An arginine set among tyrosines on a stretch of β-strands is the most distinctive residue of this site. The target is a DUF3060 domain-containing protein from Streptomyces, and the binder is a nanobody. All structures here are computer models, and the binding effects are predicted from them, not measured.

Target sequence: MIRHAVRALCAASLIVTPLALSTPAHAVTCTVNGIPRTATNLTGTAGSDYIRCTSIPSAHSVDGLGGSDYIVVTGTVAQGAAVRGGAGSDYLQVNVNNGTVSGGEGIDYCRVSSGNPPQSDCESR

Starting nanobody: EVQLLESGGGEVQPGGSLRLSCAASGFTFSDYPLSWYRQAPGKQREWVSVIAPDGFTHYAESVKGRFTISRDNAKNTLYLQMSSLRAEDTAVYYCAKDSMDDGPDFMYWGQGTLVTVKP

A model of the two together, with the target as the first chain:
Amino acid sequence: MIRHAVRALCAASLIVTPLALSTPAHAVTCTVNGIPRTATNLTGTAGSDYIRCTSIPSAHSVDGLGGSDYIVVTGTVAQGAAVRGGAGSDYLQVNVNNGTVSGGEGIDYCRVSSGNPPQSDCESR
Amino acid sequence: EVQLLESGGGEVQPGGSLRLSCAASGFTFSDYPLSWYRQAPGKQREWVSVIAPDGFTHYAESVKGRFTISRDNAKNTLYLQMSSLRAEDTAVYYCAKDSMDDGPDFMYWGQGTLVTVKP
Repeated sequence: MIRHAVRALCAASLIVTPLALSTPAHAVTCTVNGIPRTATNLTGTAGSDYIRCTSIPSAHSVDGLGGSDYIVVTGTVAQGAAVRGGAGSDYLQVNVNNGTVSGGEGIDYCRVSSGNPPQSDCESR
Repeated sequence: EVQLLESGGGEVQPGGSLRLSCAASGFTFSDYPLSWYRQAPGKQREWVSVIAPDGFTHYAESVKGRFTISRDNAKNTLYLQMSSLRAEDTAVYYCAKDSMDDGPDFMYWGQGTLVTVKP
């Protein structure tokens, strides 16, 4: 008895997700210097930035990169999410941290209102 | 309803100084970061400065060392002290409150106050 199993190999479906360009019904997680930005791993510039976020989902990150940055998260850094000041002297203000908040290189100030404390690379809380 | 009213703009010579004010109402002023933006003719609006609820301040590189942001929580007023003014500082200046709870691309703006730096 020969079993003929026809395995249909799924043709790789190239699902091209359209780049969502600013819809009011879909919240953008952050602004960078007043400009709405959406990315899985969102970065500032090499200069000093003002970055504002509501919440940062799991598997997402925000990194100020270089310069002195001010990063505000008014909602929650989810488990498996990260906020990084980067290089330079940064100010990080996070409401709820269930993930990771890190100052990076330089002298950094980190305030976390509840949840996990900031990493030891922050100089004050 | 959130209201922001800028004042203090005018004409000034290069190297001169101006102090801008922003009277705010309709929200708990002391709980929010507040910022200044500006828009020169034919240019995109750009961030100038922000002040945190606890008084930490931050500036765009183009104005660092010349502009000072401050707040008076008792008067619900935001300030921008501008000094060493240059022709490139000519713009309409806006007081802004980010509507962080309504999404990062929604902001409350004032009407703006015009600053003109003349030779």

Numbering runs sequentially along each chain, without an antibody scheme. At the start, the nanobody's Asp98, in CDR3, forms a salt bridge with that arginine, target Arg52, and a hydrogen bond to target Tyr50. CDR2 lies across target Tyr50, Tyr70 and Tyr91, while framework Tyr37 and Trp47 meet the target loop at Asn33 and Gly34. Each design is made from the best one so far, which I call the template.

## Design 1: Ala52Pro, Met100Leu, Phe106Lys

The predicted effect of Ala52Pro, Met100Leu and Phe106Lys on binding, judged against the starting template, is neutral. In CDR2, Pro52 rests against target Tyr70 and Tyr91, where alanine only grazed Tyr70. In CDR3, Leu100 keeps methionine's contact with target Thr74 but loses Val72, and Lys106 just brushes target Arg52. Gains and losses may cancel, and the template stays.

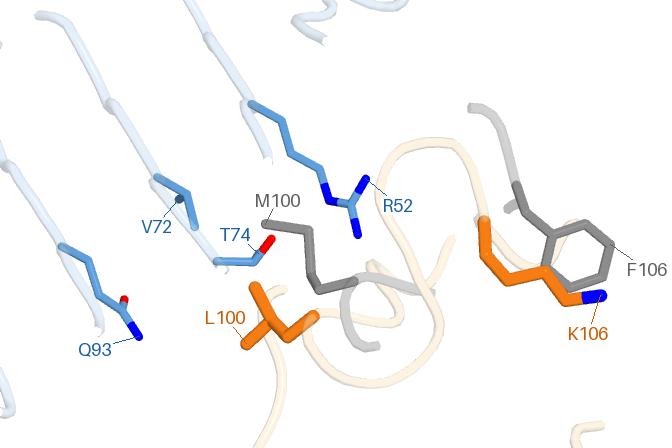
Met100Leu and Phe106Lys near target Arg52, Val72 and Thr74, with the old binder laid onto the new pose, old side chains gray, new ones orange and target residues blue. Only one of the repeated predictions is pictured each time, with dashes for its possible hydrogen bonds; the text goes by what most predictions agree on, which may be fewer bonds.

## Design 2: Asp54Glu, Met100Gln, Met107Asp

With Asp54Glu, Met100Gln and Met107Asp in place, the nanobody is predicted to bind worse. In the template, CDR2's Asp54 hydrogen-bonds to target Tyr91 and pairs with target Arg111, while Met100 covers target Val72 and Thr74. The edited binder cannot be placed reliably, so contacts cannot explain the loss. The edits are dropped.

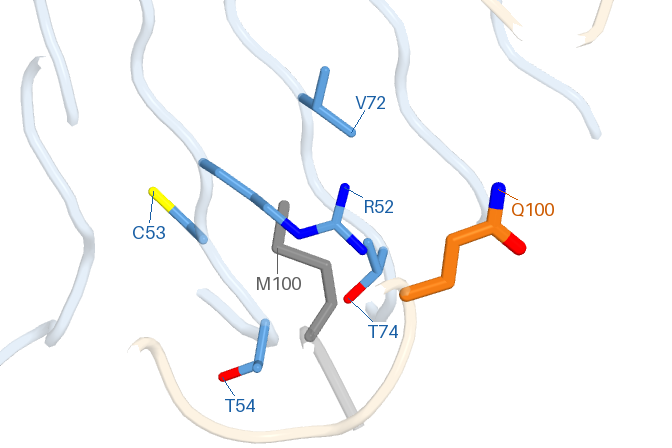
Met100Gln with target Arg52, Val72 and Thr74.

## Design 3: Ala52Pro, His58Phe, Met100Val

In terms of predicted binding, Ala52Pro, His58Phe and Met100Val are a large improvement over the template. In CDR2, His58 lay against target Ser48, Ser68 and Tyr70, with a hydrogen bond to the Ser68 backbone. Phe58 instead contacts target Asp69, Tyr70 and Tyr91, and Pro52 meets the same two tyrosines. Val100 touches target Arg52 and Thr74.

Two nonpolar rings plausibly suit this aromatic patch, though no single edit can take the credit. This becomes the template.

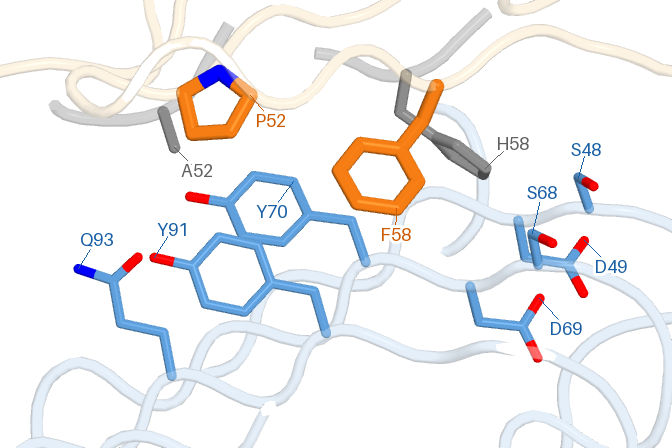
His58Phe and Ala52Pro with target Ser68, Asp69, Tyr70 and Tyr91.

## Design 4: Met107Ile

With Met107Ile, modelled binding is essentially unaffected. Neither side chain at this CDR3 position makes a lasting contact with the target, which probably explains the tolerance. A few contacts change elsewhere, and the template keeps methionine.

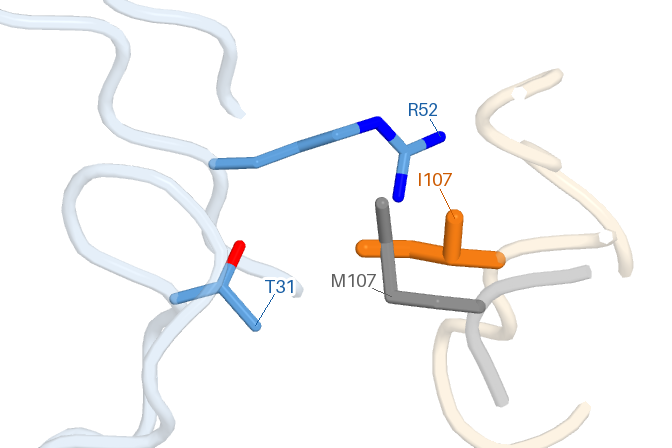
Met107Ile with target Thr31 and Arg52.

## Design 5: Asp98Ile

Under Asp98Ile, predicted affinity goes down sharply. Isoleucine still leans on target Arg52, but it can form neither the salt bridge nor the hydrogen bond to target Tyr50, and the binder shifts. This spot appears to need a carboxylate's polar interactions as well as packing. Asp98 stays.

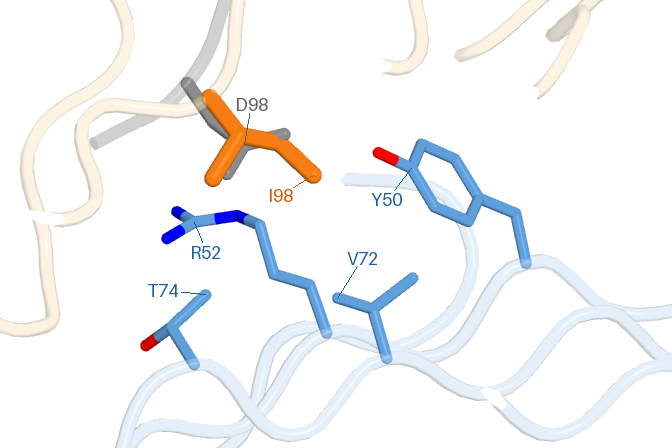
Asp98Ile near target Tyr50 and Arg52, with the old binder laid onto the new pose.

## Design 6: Phe58His, Val100Asp, Gly103Arg

The computed effect of Phe58His, Val100Asp and Gly103Arg is a reduction in binding. His58 keeps target Tyr70 and Tyr91 but loses Asp69, and Asp100 gives up valine's contacts with target Arg52 and Thr74. CDR3 position 103 has no stable contact either way. Thinner packing is a likely cause, and the template stands.

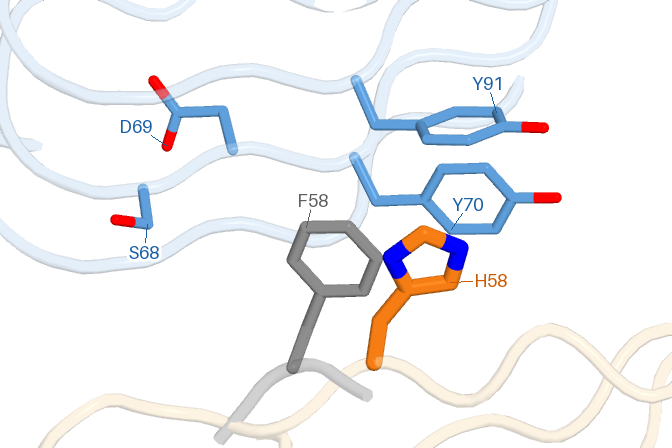
Phe58His with target Ser68, Asp69, Tyr70 and Tyr91.

## Design 7: Val50Leu, Asp98Glu, Ser99Ala

Val50Leu, Asp98Glu and Ser99Ala leave a nanobody that is expected to bind worse. In CDR2, Leu50 covers target Tyr50 and Tyr70 as valine did. Glu98 hydrogen-bonds to target Tyr50 but lacks the salt bridge to Arg52, and Ala99 only skims target Thr74. The binder moves, taking its Tyr37 off the target loop. The missing bridge may matter, but the edits cannot be separated here, and none is kept.

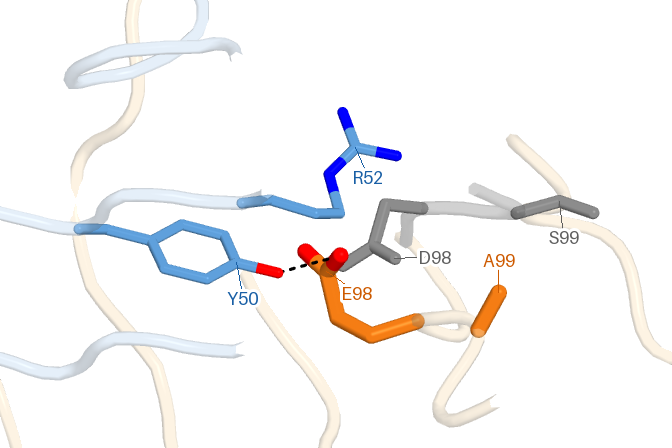
Asp98Glu and Ser99Ala with target Tyr50 and Arg52.

## Design 8: Phe58Val

For predicted binding, Phe58Val is a step backward from the template. The ring spanned target Asp69, Tyr70 and Tyr91, whereas valine scarcely reaches target Ser68, Ser89 and Tyr91, and the binder resettles. Being hydrophobic seems insufficient without the ring's reach and flat face. Phe58 stays.

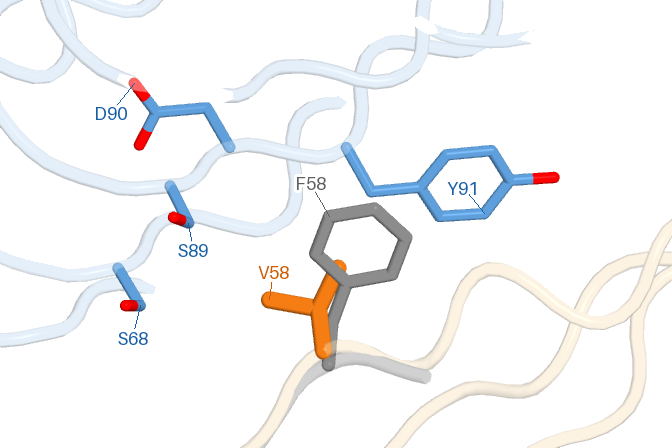
Phe58Val near target Ser68, Ser89 and Tyr91, with the old binder laid onto the new pose.

## Design 9: Asp98Glu

With Asp98Glu alone, predicted binding improves. Longer by one methylene, glutamate keeps the salt bridge to target Arg52 and the hydrogen bond to target Tyr50, and now packs against that tyrosine too. The binder shifts and its Tyr37 leaves the target loop, but CDR3 gains two hydrogen bonds: the Ser99 backbone to target Arg52, and the Asp102 backbone to that of target Thr74.

The extra reach plausibly lets CDR3 sit better. It also suggests that the loss in design 7 involved Val50Leu, Ser99Ala or both. This becomes the template.

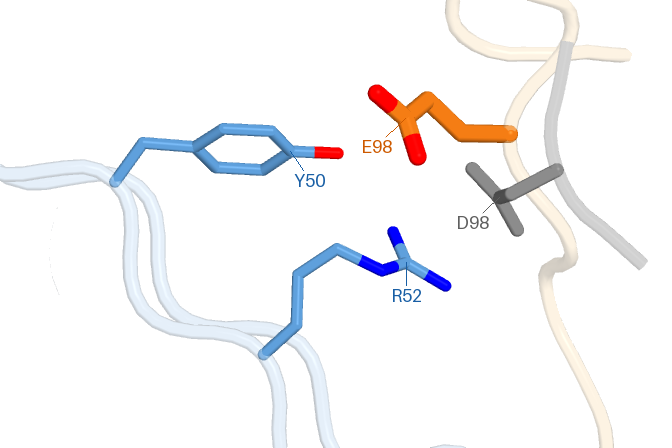
Asp98Glu near target Tyr50 and Arg52, with the old binder laid onto the new pose.

## Design 10: Ser99Asp

Under Ser99Asp, computed affinity drops steeply. Serine held target Arg52 through both backbone and side chain, while aspartate hardly touches it. The binder moves, losing the bond from its Asp102 to target Thr74 and some CDR2 packing. Another acid near an arginine looks attractive, but local geometry apparently outweighs charge. Ser99 stays.

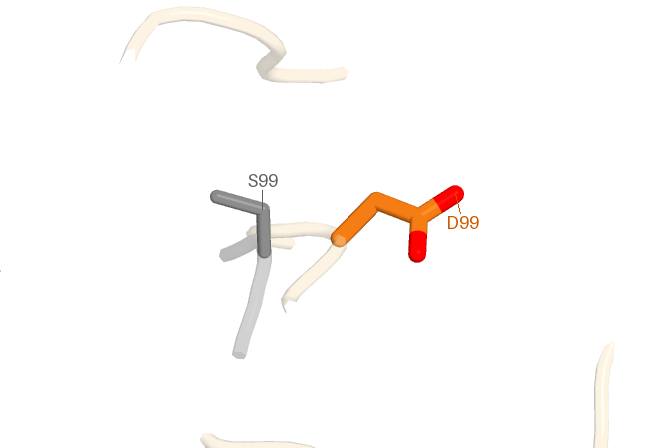
Ser99Asp, with the old binder laid onto the new pose.

## Design 11: Phe56Tyr, Gly103Leu, Tyr108Phe

Judged against the template, the predicted effect of Phe56Tyr, Gly103Leu and Tyr108Phe is a large reduction in binding. In CDR2, Tyr56 contacts target Tyr91 and Tyr109 as phenylalanine did, and the two CDR3 positions make no stable contact before or after. The pose changes, costing some packing on target Ser68, Tyr70 and Tyr91. The edited residues' own contacts do not explain the result, and all three edits are dropped.

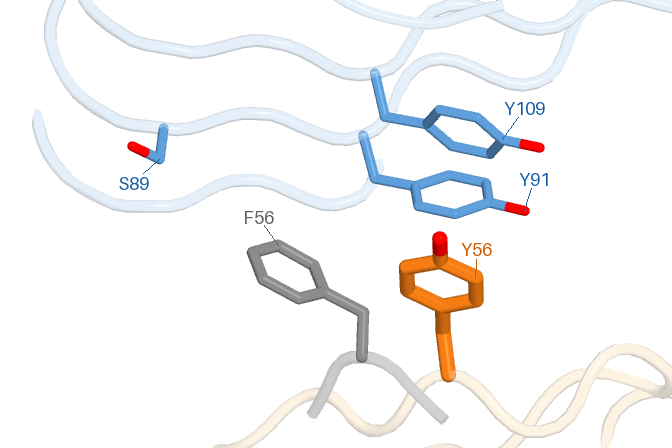
Phe56Tyr with target Ser89, Tyr91 and Tyr109.

## Design 12: Phe56Leu, Glu98Asp, Asp102Asn

With Phe56Leu, Glu98Asp and Asp102Asn in place, the nanobody is predicted to bind far worse. Leu56 loses target Tyr91 and Tyr109, and Asn102 loses the backbone bond to target Thr74. Asp98 keeps the salt bridge, but in the shifted pose the Ser99 backbone lets go of target Arg52. Losses in both loops probably add up, and the template is unchanged.

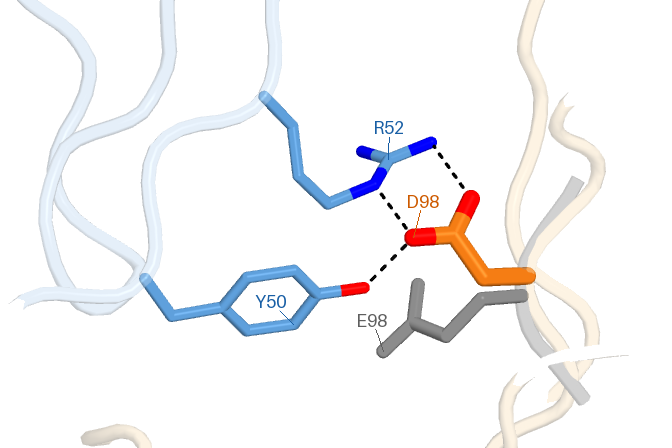
Glu98Asp with target Tyr50 and Arg52.

## Design 13: Ser99Lys

In terms of modelled binding, Ser99Lys is a step back. Serine's hydrogen bonds to target Arg52 give way to a glancing contact, and the binder shifts, breaking the bond from its Asp102 to target Thr74. Charge repulsion could contribute, but aspartate also lost here, so serine's compact fit is the more consistent explanation. The edit is dropped.

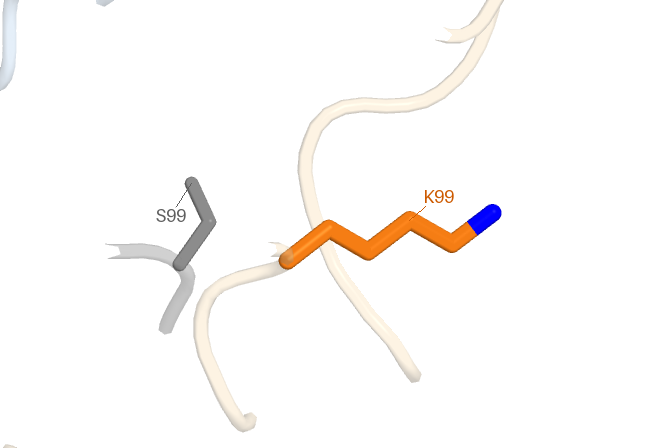
Ser99Lys, with the old binder laid onto the new pose.

## Design 14: Pro52Ala, Phe58His, Asp101Pro

With Pro52Ala, Phe58His and Asp101Pro, predicted binding suffers badly. Ala52 loses target Tyr70, and His58 leaves the tyrosines for target Ser48 and the Ser68 backbone. In CDR3, Pro101 gains packing on target Gln93, Val94 and Asn95, but the binder moves and its Glu98 and Ser99 each lose a contact with target Arg52. The new packing apparently cannot compensate, and the template stays.

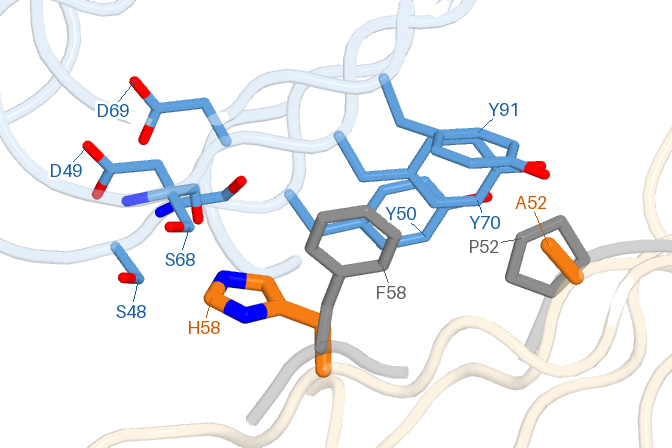
Phe58His and Pro52Ala with target Ser48, Ser68, Tyr70 and Tyr91.

## Design 15: Tyr59Phe, Ser99His, Asp101Ile

Under Tyr59Phe, Ser99His and Asp101Ile, expected affinity goes down. Binder positions 59, in CDR2, and 101 remain marginal contacts. His99 preserves both hydrogen bonds to target Arg52 and also presses against it, while Glu98 stops packing there. The larger ring may crowd its neighbour, though the contacts give no clear answer. None of these edits is kept.

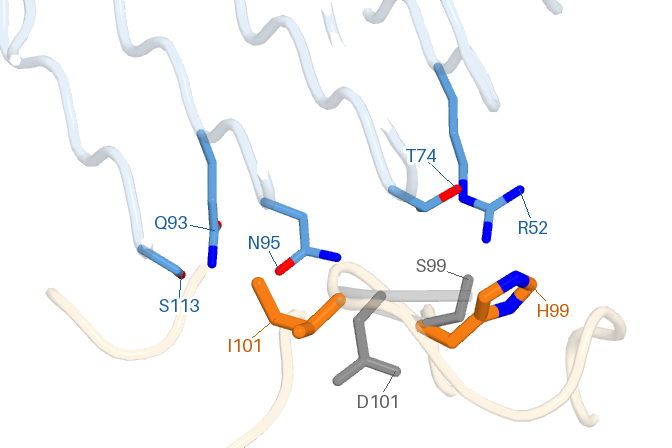
Ser99His and Asp101Ile with target Arg52, Thr74 and Asn95.

## Design 16: Phe58Ser, Ser99Glu, Gly103Trp

The predicted effect of Phe58Ser, Ser99Glu and Gly103Trp is a large loss of binding. The edits remove the ring that covered target Tyr70 and Tyr91 and the serine that held target Arg52, and add bulk to CDR3. No dependable pose emerges, so these are only possible causes. The template stands.

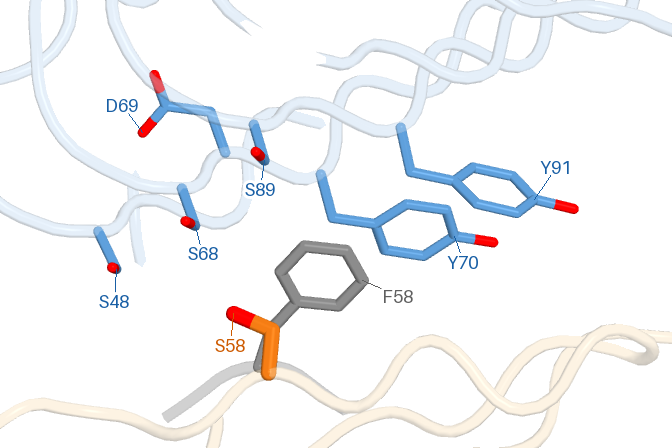
Phe58Ser with target Ser68, Asp69, Tyr70 and Tyr91.

## Design 17: Phe58Ser, Glu98Asp, Phe106Ile

Carrying Phe58Ser, Glu98Asp and Phe106Ile, the nanobody is expected to bind much worse. Ser58 trades broad packing for a hydrogen bond to the backbone of target Ser68. Asp98 retains its salt bridge and Ile106 only grazes target Arg52, but the shifted CDR3 loses its backbone bonds to target Arg52 and Thr74. One new polar contact seems poor compensation, and the edits are dropped.

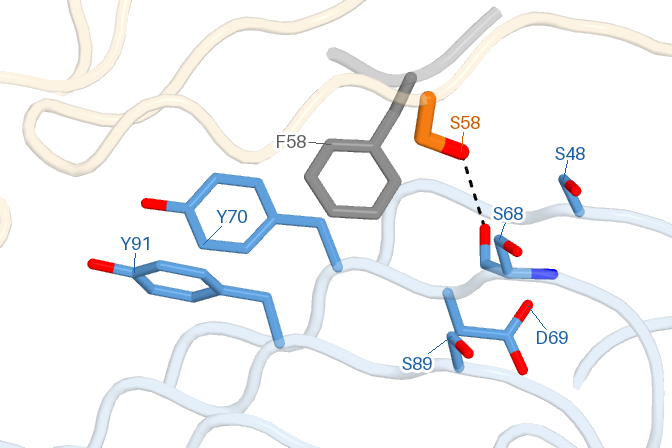
Phe58Ser with target Ser48, Ser68, Tyr70 and Tyr91.

## What this target wants

The best overall is design 9, which carries Ala52Pro, His58Phe, Asp98Glu and Met100Val. It is predicted to bind far better than the start, with a confidently modelled interface.

Final nanobody: EVQLLESGGGEVQPGGSLRLSCAASGFTFSDYPLSWYRQAPGKQREWVSVIPPDGFTFYAESVKGRFTISRDNAKNTLYLQMSSLRAEDTAVYYCAKESVDDGPDFMYWGQGTLVTVKP

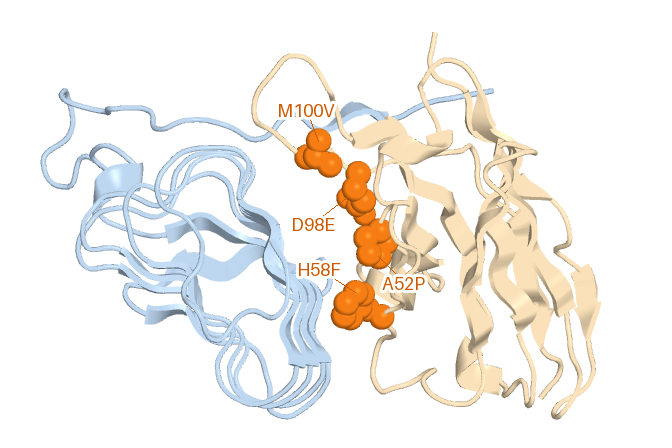
The whole final complex, with the target pale blue, the binder pale orange and the side chains that differ from the start as orange spheres.

The predictions favor a nonpolar CDR2 face over the target's tyrosines. Binder Val50, Pro52, Phe56 and Phe58 together cover target Tyr50, Tyr70, Tyr91 and Tyr109, with CDR1's Pro33 and framework Trp47 alongside. The case is clearest for phenylalanine at 58, since edits at 50, 52 and 56 only came in combinations.

At target Arg52 and Tyr50, they favor an acid at binder position 98, glutamate ahead of aspartate, followed by a small, hydrogen-bonding serine at 99. That arrangement goes with a backbone bond from binder Asp102 to target Thr74.

They argue against a hydrophobic replacement such as isoleucine at 98, either charge at 99, and small side chains at 58. Treat grouped edits with care, too: Asp98Glu appears in a losing combination, yet improves predicted binding on its own.